The starting design was an antibody Fv modelled against a Chloroflexota protein containing a methylated-DNA-[protein]-cysteine S-methyltransferase DNA-binding domain. It sat across helices and neighbouring loops of this target.

Target sequence: MDTFGNIYEVVRQVPFGMVTTYGKVAQLSGVNNARLVGYALSVLQANTEIPWHRIVNRDGAISYREGAGPSLQKTMLESEGVVFSKEGCINLEIYRW

Starting design: VH: QVQLVQSGAEVKKPGASVKVSCKASGYISKDLVFHWVRQAPGQGLEWMGNIYMPTGNPKYNEKFRGKATMTSDTSASTAYMELSSLRSDDTAVYYCARLNEEIVALLYWGQGTTVTVSS VL: DIVMTQSPSTLSASVGDRVTITCKASQDIDDALAWYQQKPGKAPKLLISDADSLQSGVPSRFSGSGSGTEFTLTISSLQPDDFATYFCQQLASYPWTFGQGTKLEIK

All structures and outcomes here were predicted by computation, not measured. Numbering runs sequentially along each chain; binder residues carry VH or VL, and residues without a chain label are the target's.

At the centre, target Tyr39 lay among VH Val33, VH His35, VH Leu99 and VL Trp96. Target Arg35 formed salt bridges with VL Asp31 and VL Asp50. On one flank VH met target Asp2, Thr3 and Phe4, and on the other VL reached the loop from Tyr64 to Glu66.

Round 1 combined VH Pro54Lys, VH Leu99Ile and VH Glu101Lys, which together likely beat the starting design on binding. VH Lys54 formed a salt bridge with Asp2, where proline had made no steady contact. VH Ile99 kept the packing against Tyr39, while VH Lys101 gave up the glutamate's hydrogen bond to Thr3 and only grazed Leu36. Elsewhere, VH Asp31 gained hydrogen bonds to the backbone of Thr3 and Phe4, as did VH Lys59 to that of Ser42. More positive charge near the acidic Asp2 may have helped, but no single swap could be credited. This variant became the working design.

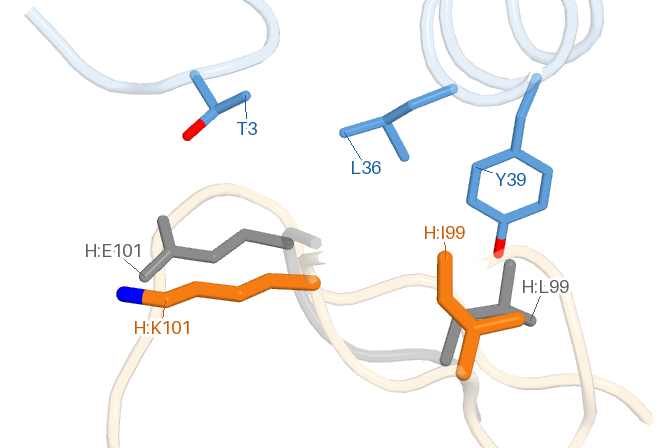
VH Glu101Lys and VH Leu99Ile are shown with old side chains in gray, new ones in orange, and target Thr3, Leu36 and Tyr39 in blue. Only one of the repeated predictions is pictured each time, with dashes for its possible hydrogen bonds; the description keeps to bonds found in a majority of the models.

When round 2 introduced VH Asn57His into the working design, predicted binding improved. The asparagine, in CDR-H2, had hydrogen-bonded to the backbone of Val43 and rested against Gln45. Histidine kept only the Gln45 contact. Its flat ring may have offered a better packing surface, though the contacts alone did not explain the gain. The swap was carried forward.

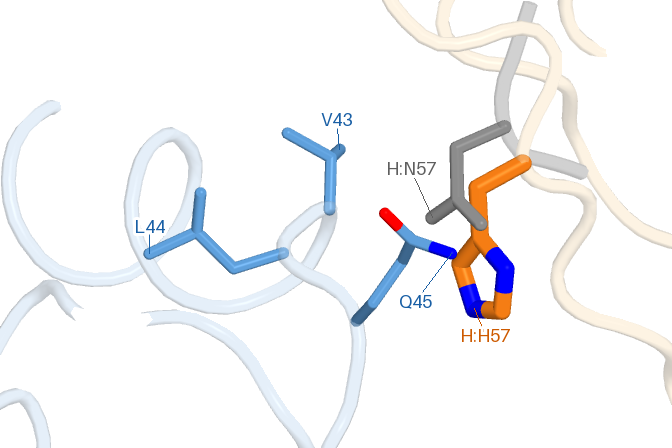
VH Asn57His is shown beside target Val43, Leu44 and Gln45.

In round 3, VH Ile99Phe, VH Lys101Trp and VL Ser93Gln were predicted to destabilize the complex greatly. VH Ile99 had lain against Tyr39, VH Lys101 had brushed Thr3 and Leu36, and VL Ser93 had met Arg65. The variant could not be placed reliably, so its contacts were unknown. The new aromatic rings in CDR-H3 may have crowded the centre of the interface. None of the swaps was kept.

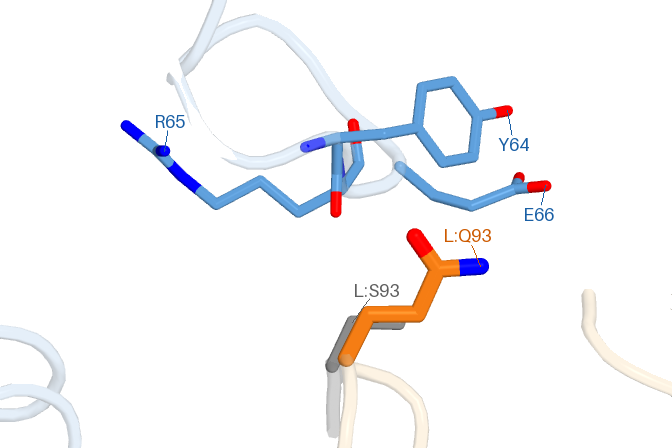
VL Ser93Gln is shown with target Tyr64, Arg65 and Glu66.

For round 4, the binding prediction for VH Lys30Ala, VH Asp31Thr and VL Trp96Ser was a large loss. VH Lys30 had only skimmed Asp2, but VH Asp31 had held the backbone of Thr3 and Phe4, and VL Trp96 had flanked Tyr39. No dependable pose emerged. Serine cannot replace an indole's broad surface, nor threonine a carboxylate, so either change could have contributed. The working design stood.

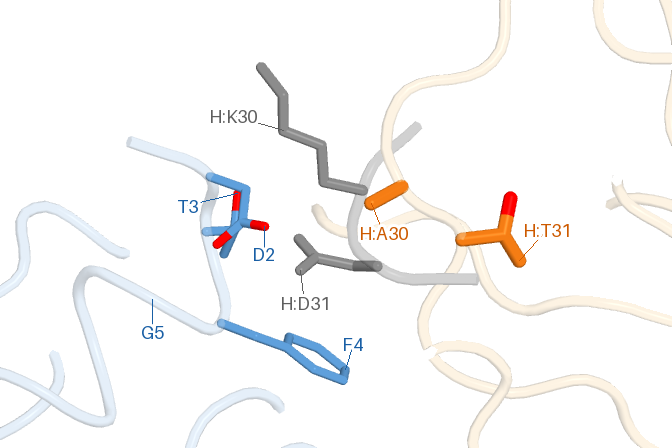
VH Asp31Thr and VH Lys30Ala are laid onto the earlier design's pose near target Asp2, Thr3, Phe4 and Gly5.

Swapped into the working design in round 5, VH Lys54Ile sharply impaired modelled binding. By then the lysine touched Asp2 only lightly. Isoleucine made no lasting contact, and VH Asp31 lost its packing with Asp2 and its bond to the Thr3 backbone. Since neither proline nor isoleucine engaged the target here, a flexible positive side chain plausibly suited this acidic spot even without a persistent salt bridge. Lysine stayed.

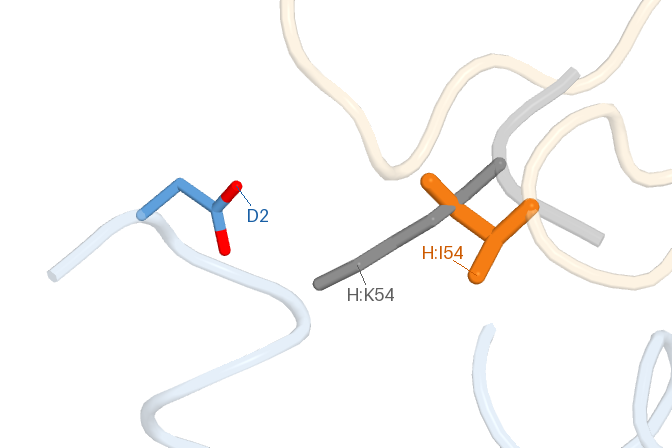
VH Lys54Ile is shown near target Asp2.

In round 6, calculations indicated that VL Asp31Trp strongly disfavored complex formation. This CDR-L1 aspartate had paired with Arg35, whereas tryptophan found no steady partner. Across the interface, VH Asp31 also lost its bond to the Thr3 backbone. An aromatic ring can stack on arginine, but here it apparently could not substitute for a negative charge. The swap was dropped.

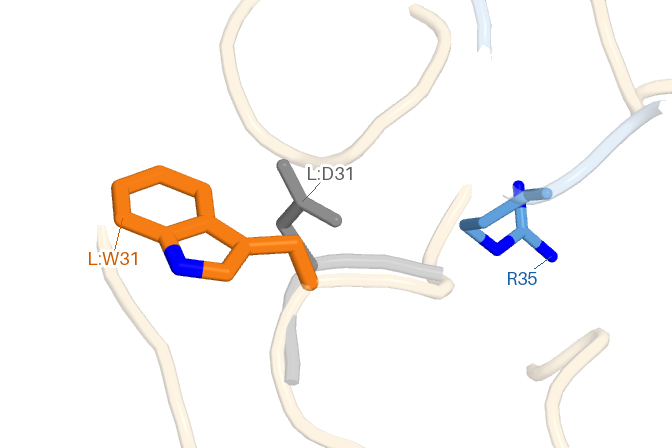
VL Asp31Trp is shown with target Arg35.

Round 7 brought VH Asp31Leu, VL Asp30Glu and VL Ala32Arg, which likely lost to the working design on binding by a wide margin. VL Asp30 had had no regular target contact, VL Ala32 had sat against Arg35, and VH Asp31 had bonded to the target's backbone. The new pose was uncertain. Leucine's side chain cannot form hydrogen bonds, and a second arginine beside Arg35 would add bulk and repulsion, making both reasonable suspects. All three swaps were set aside.

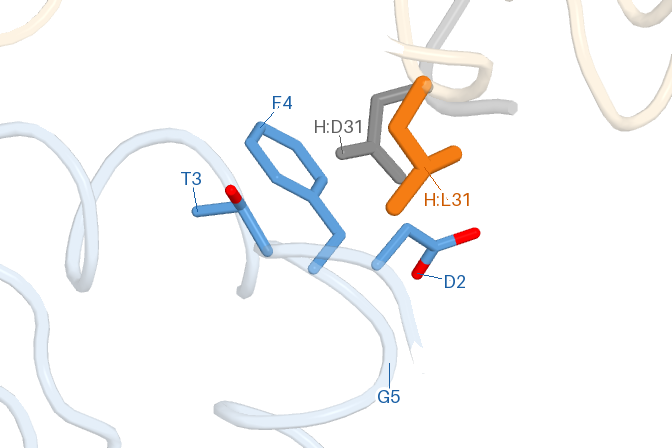
VH Asp31Leu is shown beside target Asp2, Thr3, Phe4 and Gly5.

When round 8 introduced VH Asn100Asp, VH Lys101Glu and VL Ala32Val, predicted binding declined steeply. VH Asp100 grazed Leu36, where asparagine had made no steady contact, and VL Val32 met Arg35 as alanine had. VH Glu101 recovered its original hydrogen bond to Thr3, but VH Asp31 lost its bond to that residue's backbone. Extra negative charge in CDR-H3 may have been unwelcome near the target's acidic N-terminus, although the larger valine could also have mattered. The working design was unchanged.

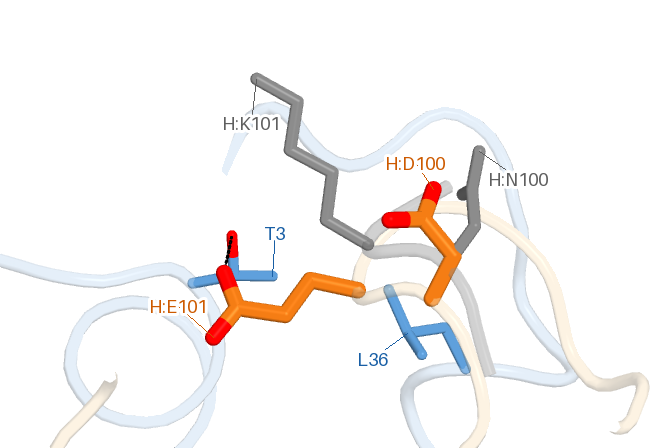
VH Lys101Glu and VH Asn100Asp are shown with target Thr3 and Leu36.

In round 9, VL Trp96Val was computed to destabilize the complex severely. The tryptophan, in CDR-L3, had packed against Tyr39, and with valine no trustworthy pose remained. Valine is hydrophobic too, so the position probably needed the ring's size and shape, a reading consistent with the serine variant of round 4. Tryptophan was retained.

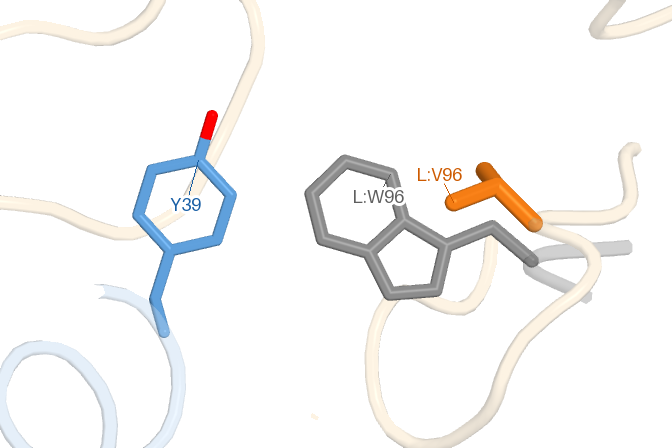
VL Trp96Val is shown next to target Tyr39.

For round 10, the binding prediction for VH Tyr52Phe was a loss. The CDR-H2 tyrosine had lain against Phe4 and Val43, and phenylalanine kept both while also touching Tyr8. Removing the hydroxyl thus carried a cost that the contacts did not explain. Tyrosine stayed.

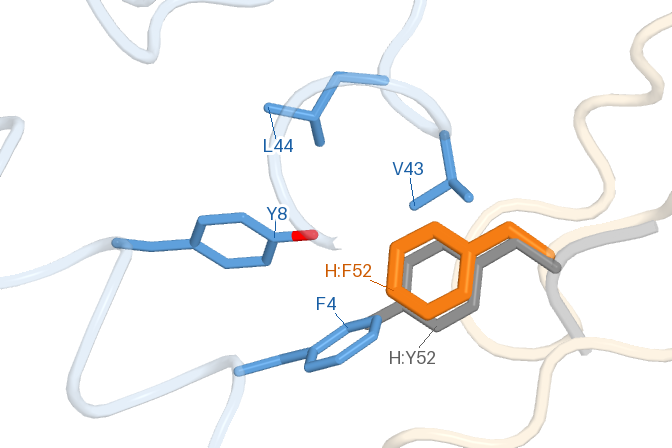
VH Tyr52Phe is shown among target Phe4, Tyr8, Val43 and Leu44.

Swapped in for round 11, VL Asp50Gly greatly impaired predicted binding. The change removed the CDR-L2 carboxylate that had paired with Arg35, and the variant had no reliable placement. Glycine may also have loosened the loop. Together with round 6, this suggested that neither VL aspartate could cover for the other at Arg35. The swap was not kept.

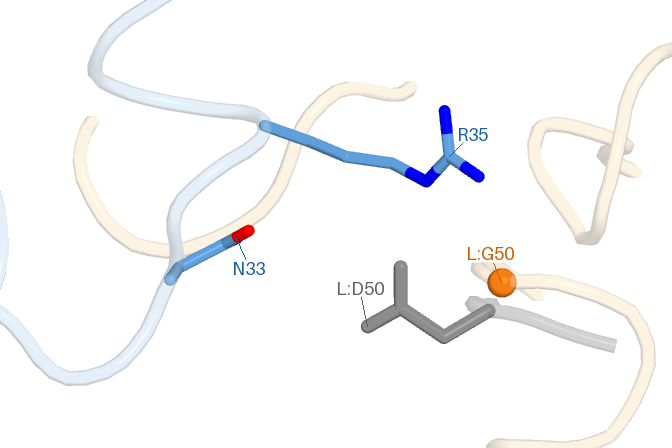
VL Asp50Gly is shown with target Asn33 and Arg35.

In round 12, calculations indicated that VH Leu107Tyr favored complex formation. Neither side chain made steady contact with the target. However, VH Glu102, in the same CDR-H3 loop, now packed against Val31 and Leu36 and hydrogen-bonded to the backbone of Asn32. The tyrosine probably acted indirectly, supporting a loop shape that brought the glutamate to the target. It joined the working design.

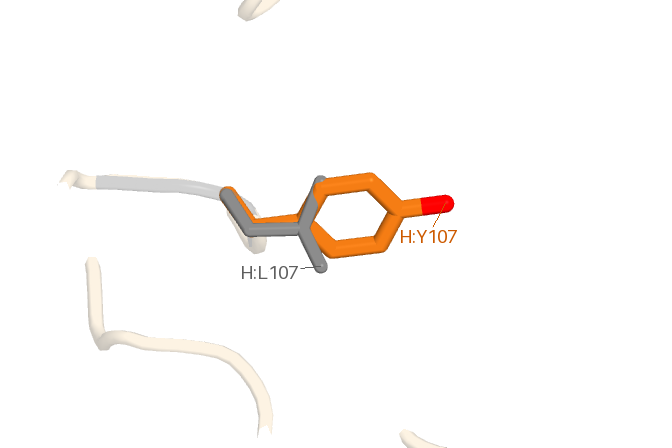
VH Leu107Tyr is shown with no target residue close enough to be drawn.

Against this working design, round 13's VH Asp31Asn likely lost on binding. The CDR-H1 aspartate had packed against Asp2 and Phe4 and bonded to the Phe4 backbone, despite sharing Asp2's charge. Asparagine removed that repulsion and hydrogen-bonded to Asp2, but let go of Phe4, and VH Glu102 lost its contacts with Val31, Asn32 and Leu36. Relieving an apparent charge conflict seemed to cost more than it returned, and aspartate stayed.

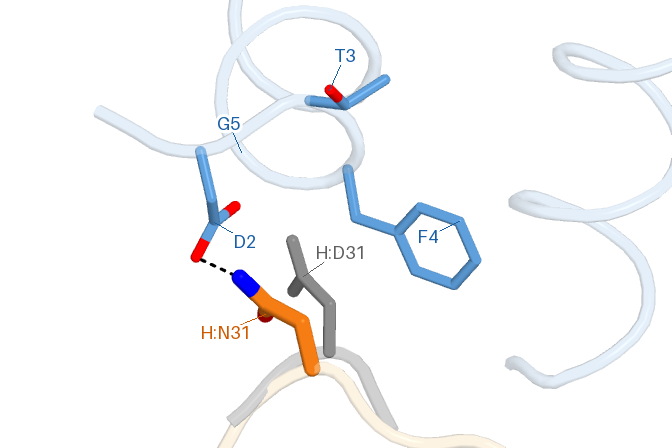
VH Asp31Asn is shown beside target Asp2, Thr3, Phe4 and Gly5.

When round 14 introduced VH Val33Tyr, VH His35Tyr and VH Ile99Trp, expected binding fell sharply. All the original residues had lined the space around Tyr39, with the histidine supplying a hydrogen bond and the valine also meeting Phe4 and Val43. The variant yielded no convincing pose. The larger side chains probably overfilled this pocket, though their separate effects were unknown. None was carried forward.

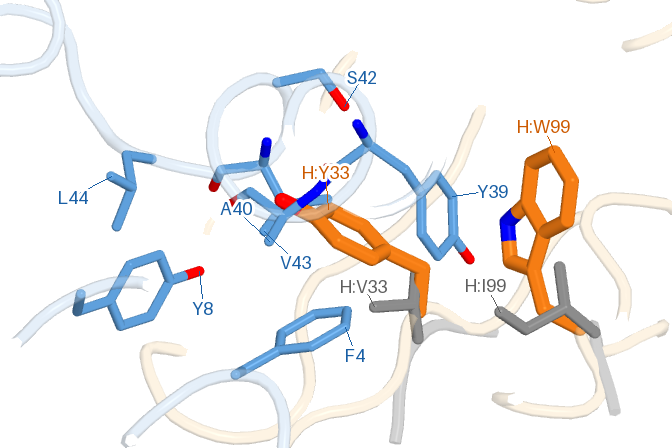
VH Val33Tyr and VH Ile99Trp are laid onto the earlier design's pose among target residues including Phe4, Tyr8, Tyr39 and Val43.

In round 15, VL Leu91Lys was predicted to destabilize the complex. The CDR-L3 leucine had made only glancing contact with Arg35. Lysine lay against it, bringing like charges together, and VL Ala32 lost its own contact with the arginine. Repulsion was the likely cause, and leucine was retained.

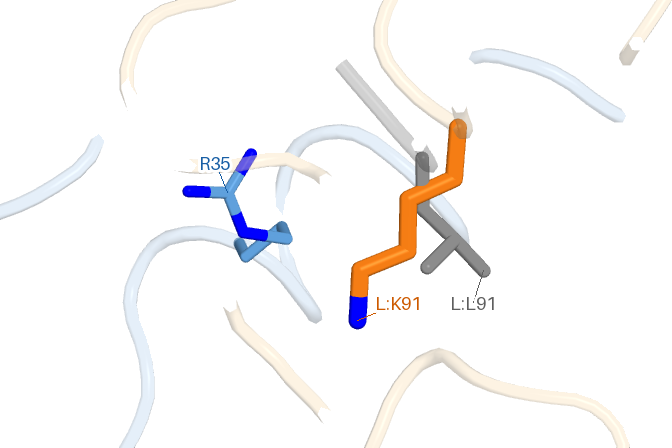
VL Leu91Lys is shown next to target Arg35.

For round 16, the binding prediction for VH Ile99Lys, VL Asp31Glu and VL Leu91Glu was a large loss. VH Ile99 had bordered Tyr39, while VL Asp31 had paired with Arg35 and VL Leu91 had brushed it. The new arrangement could not be modelled with confidence. Lysine may have put a charge into a largely nonpolar pocket, or the glutamates may have fitted poorly around Arg35 despite their complementary charge. The working design stood.

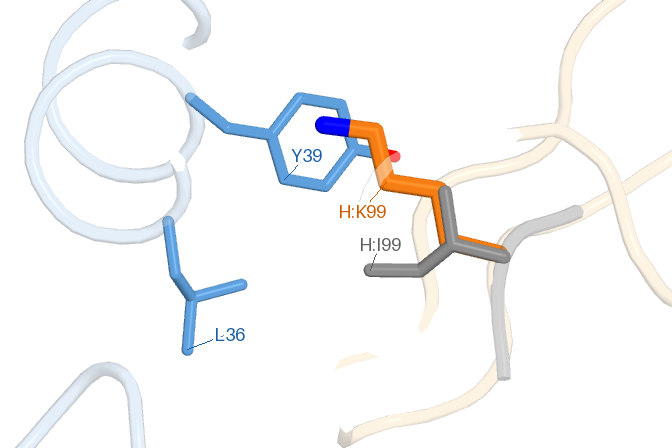
VH Ile99Lys is laid onto the earlier design's pose near target Leu36 and Tyr39.

The best design overall was therefore that of round 12, carrying VH Pro54Lys, VH Asn57His, VH Leu99Ile, VH Glu101Lys and VH Leu107Tyr. Its predicted binding was far better than the starting design's, and its interface was modelled with confidence.

Final design: VH: QVQLVQSGAEVKKPGASVKVSCKASGYISKDLVFHWVRQAPGQGLEWMGNIYMKTGHPKYNEKFRGKATMTSDTSASTAYMELSSLRSDDTAVYYCARINKEIVALYYWGQGTTVTVSS VL: DIVMTQSPSTLSASVGDRVTITCKASQDIDDALAWYQQKPGKAPKLLISDADSLQSGVPSRFSGSGSGTEFTLTISSLQPDDFATYFCQQLASYPWTFGQGTKLEIK

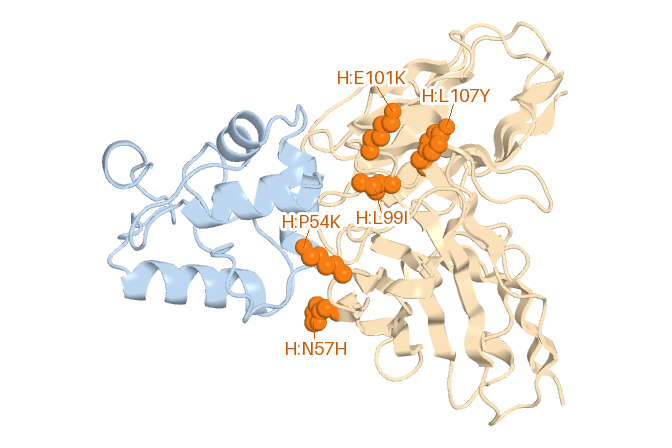
The whole final complex is shown with the target in pale blue, the binder in pale orange, and side chains that differ from the start as orange spheres.

Taken together, the predictions favored a close-fitting pocket for target Tyr39, built from aliphatic VH Val33 and VH Ile99, hydrogen-bonding VH His35 and the broad ring of VL Trp96. At target Arg35 they favored the short acidic side chains of VL Asp31 and VL Asp50, with small VL Ala32 and uncharged VL Leu91 alongside. Near the target's N-terminus they preferred VH Asp31 for backbone hydrogen bonding, VH Tyr52 with its hydroxyl, and positive VH Lys54 by Asp2. They also favored VH His57 against Gln45, and VH Tyr107 as a probable support for CDR-H3.

The predictions argued against shrinking VL Trp96, removing the acids around Arg35 or placing positive charge beside it, and replacing VH Asp31 or VH Lys54. Added bulk or charge in the Tyr39 pocket also looked unfavorable, though that evidence came only from combined swaps.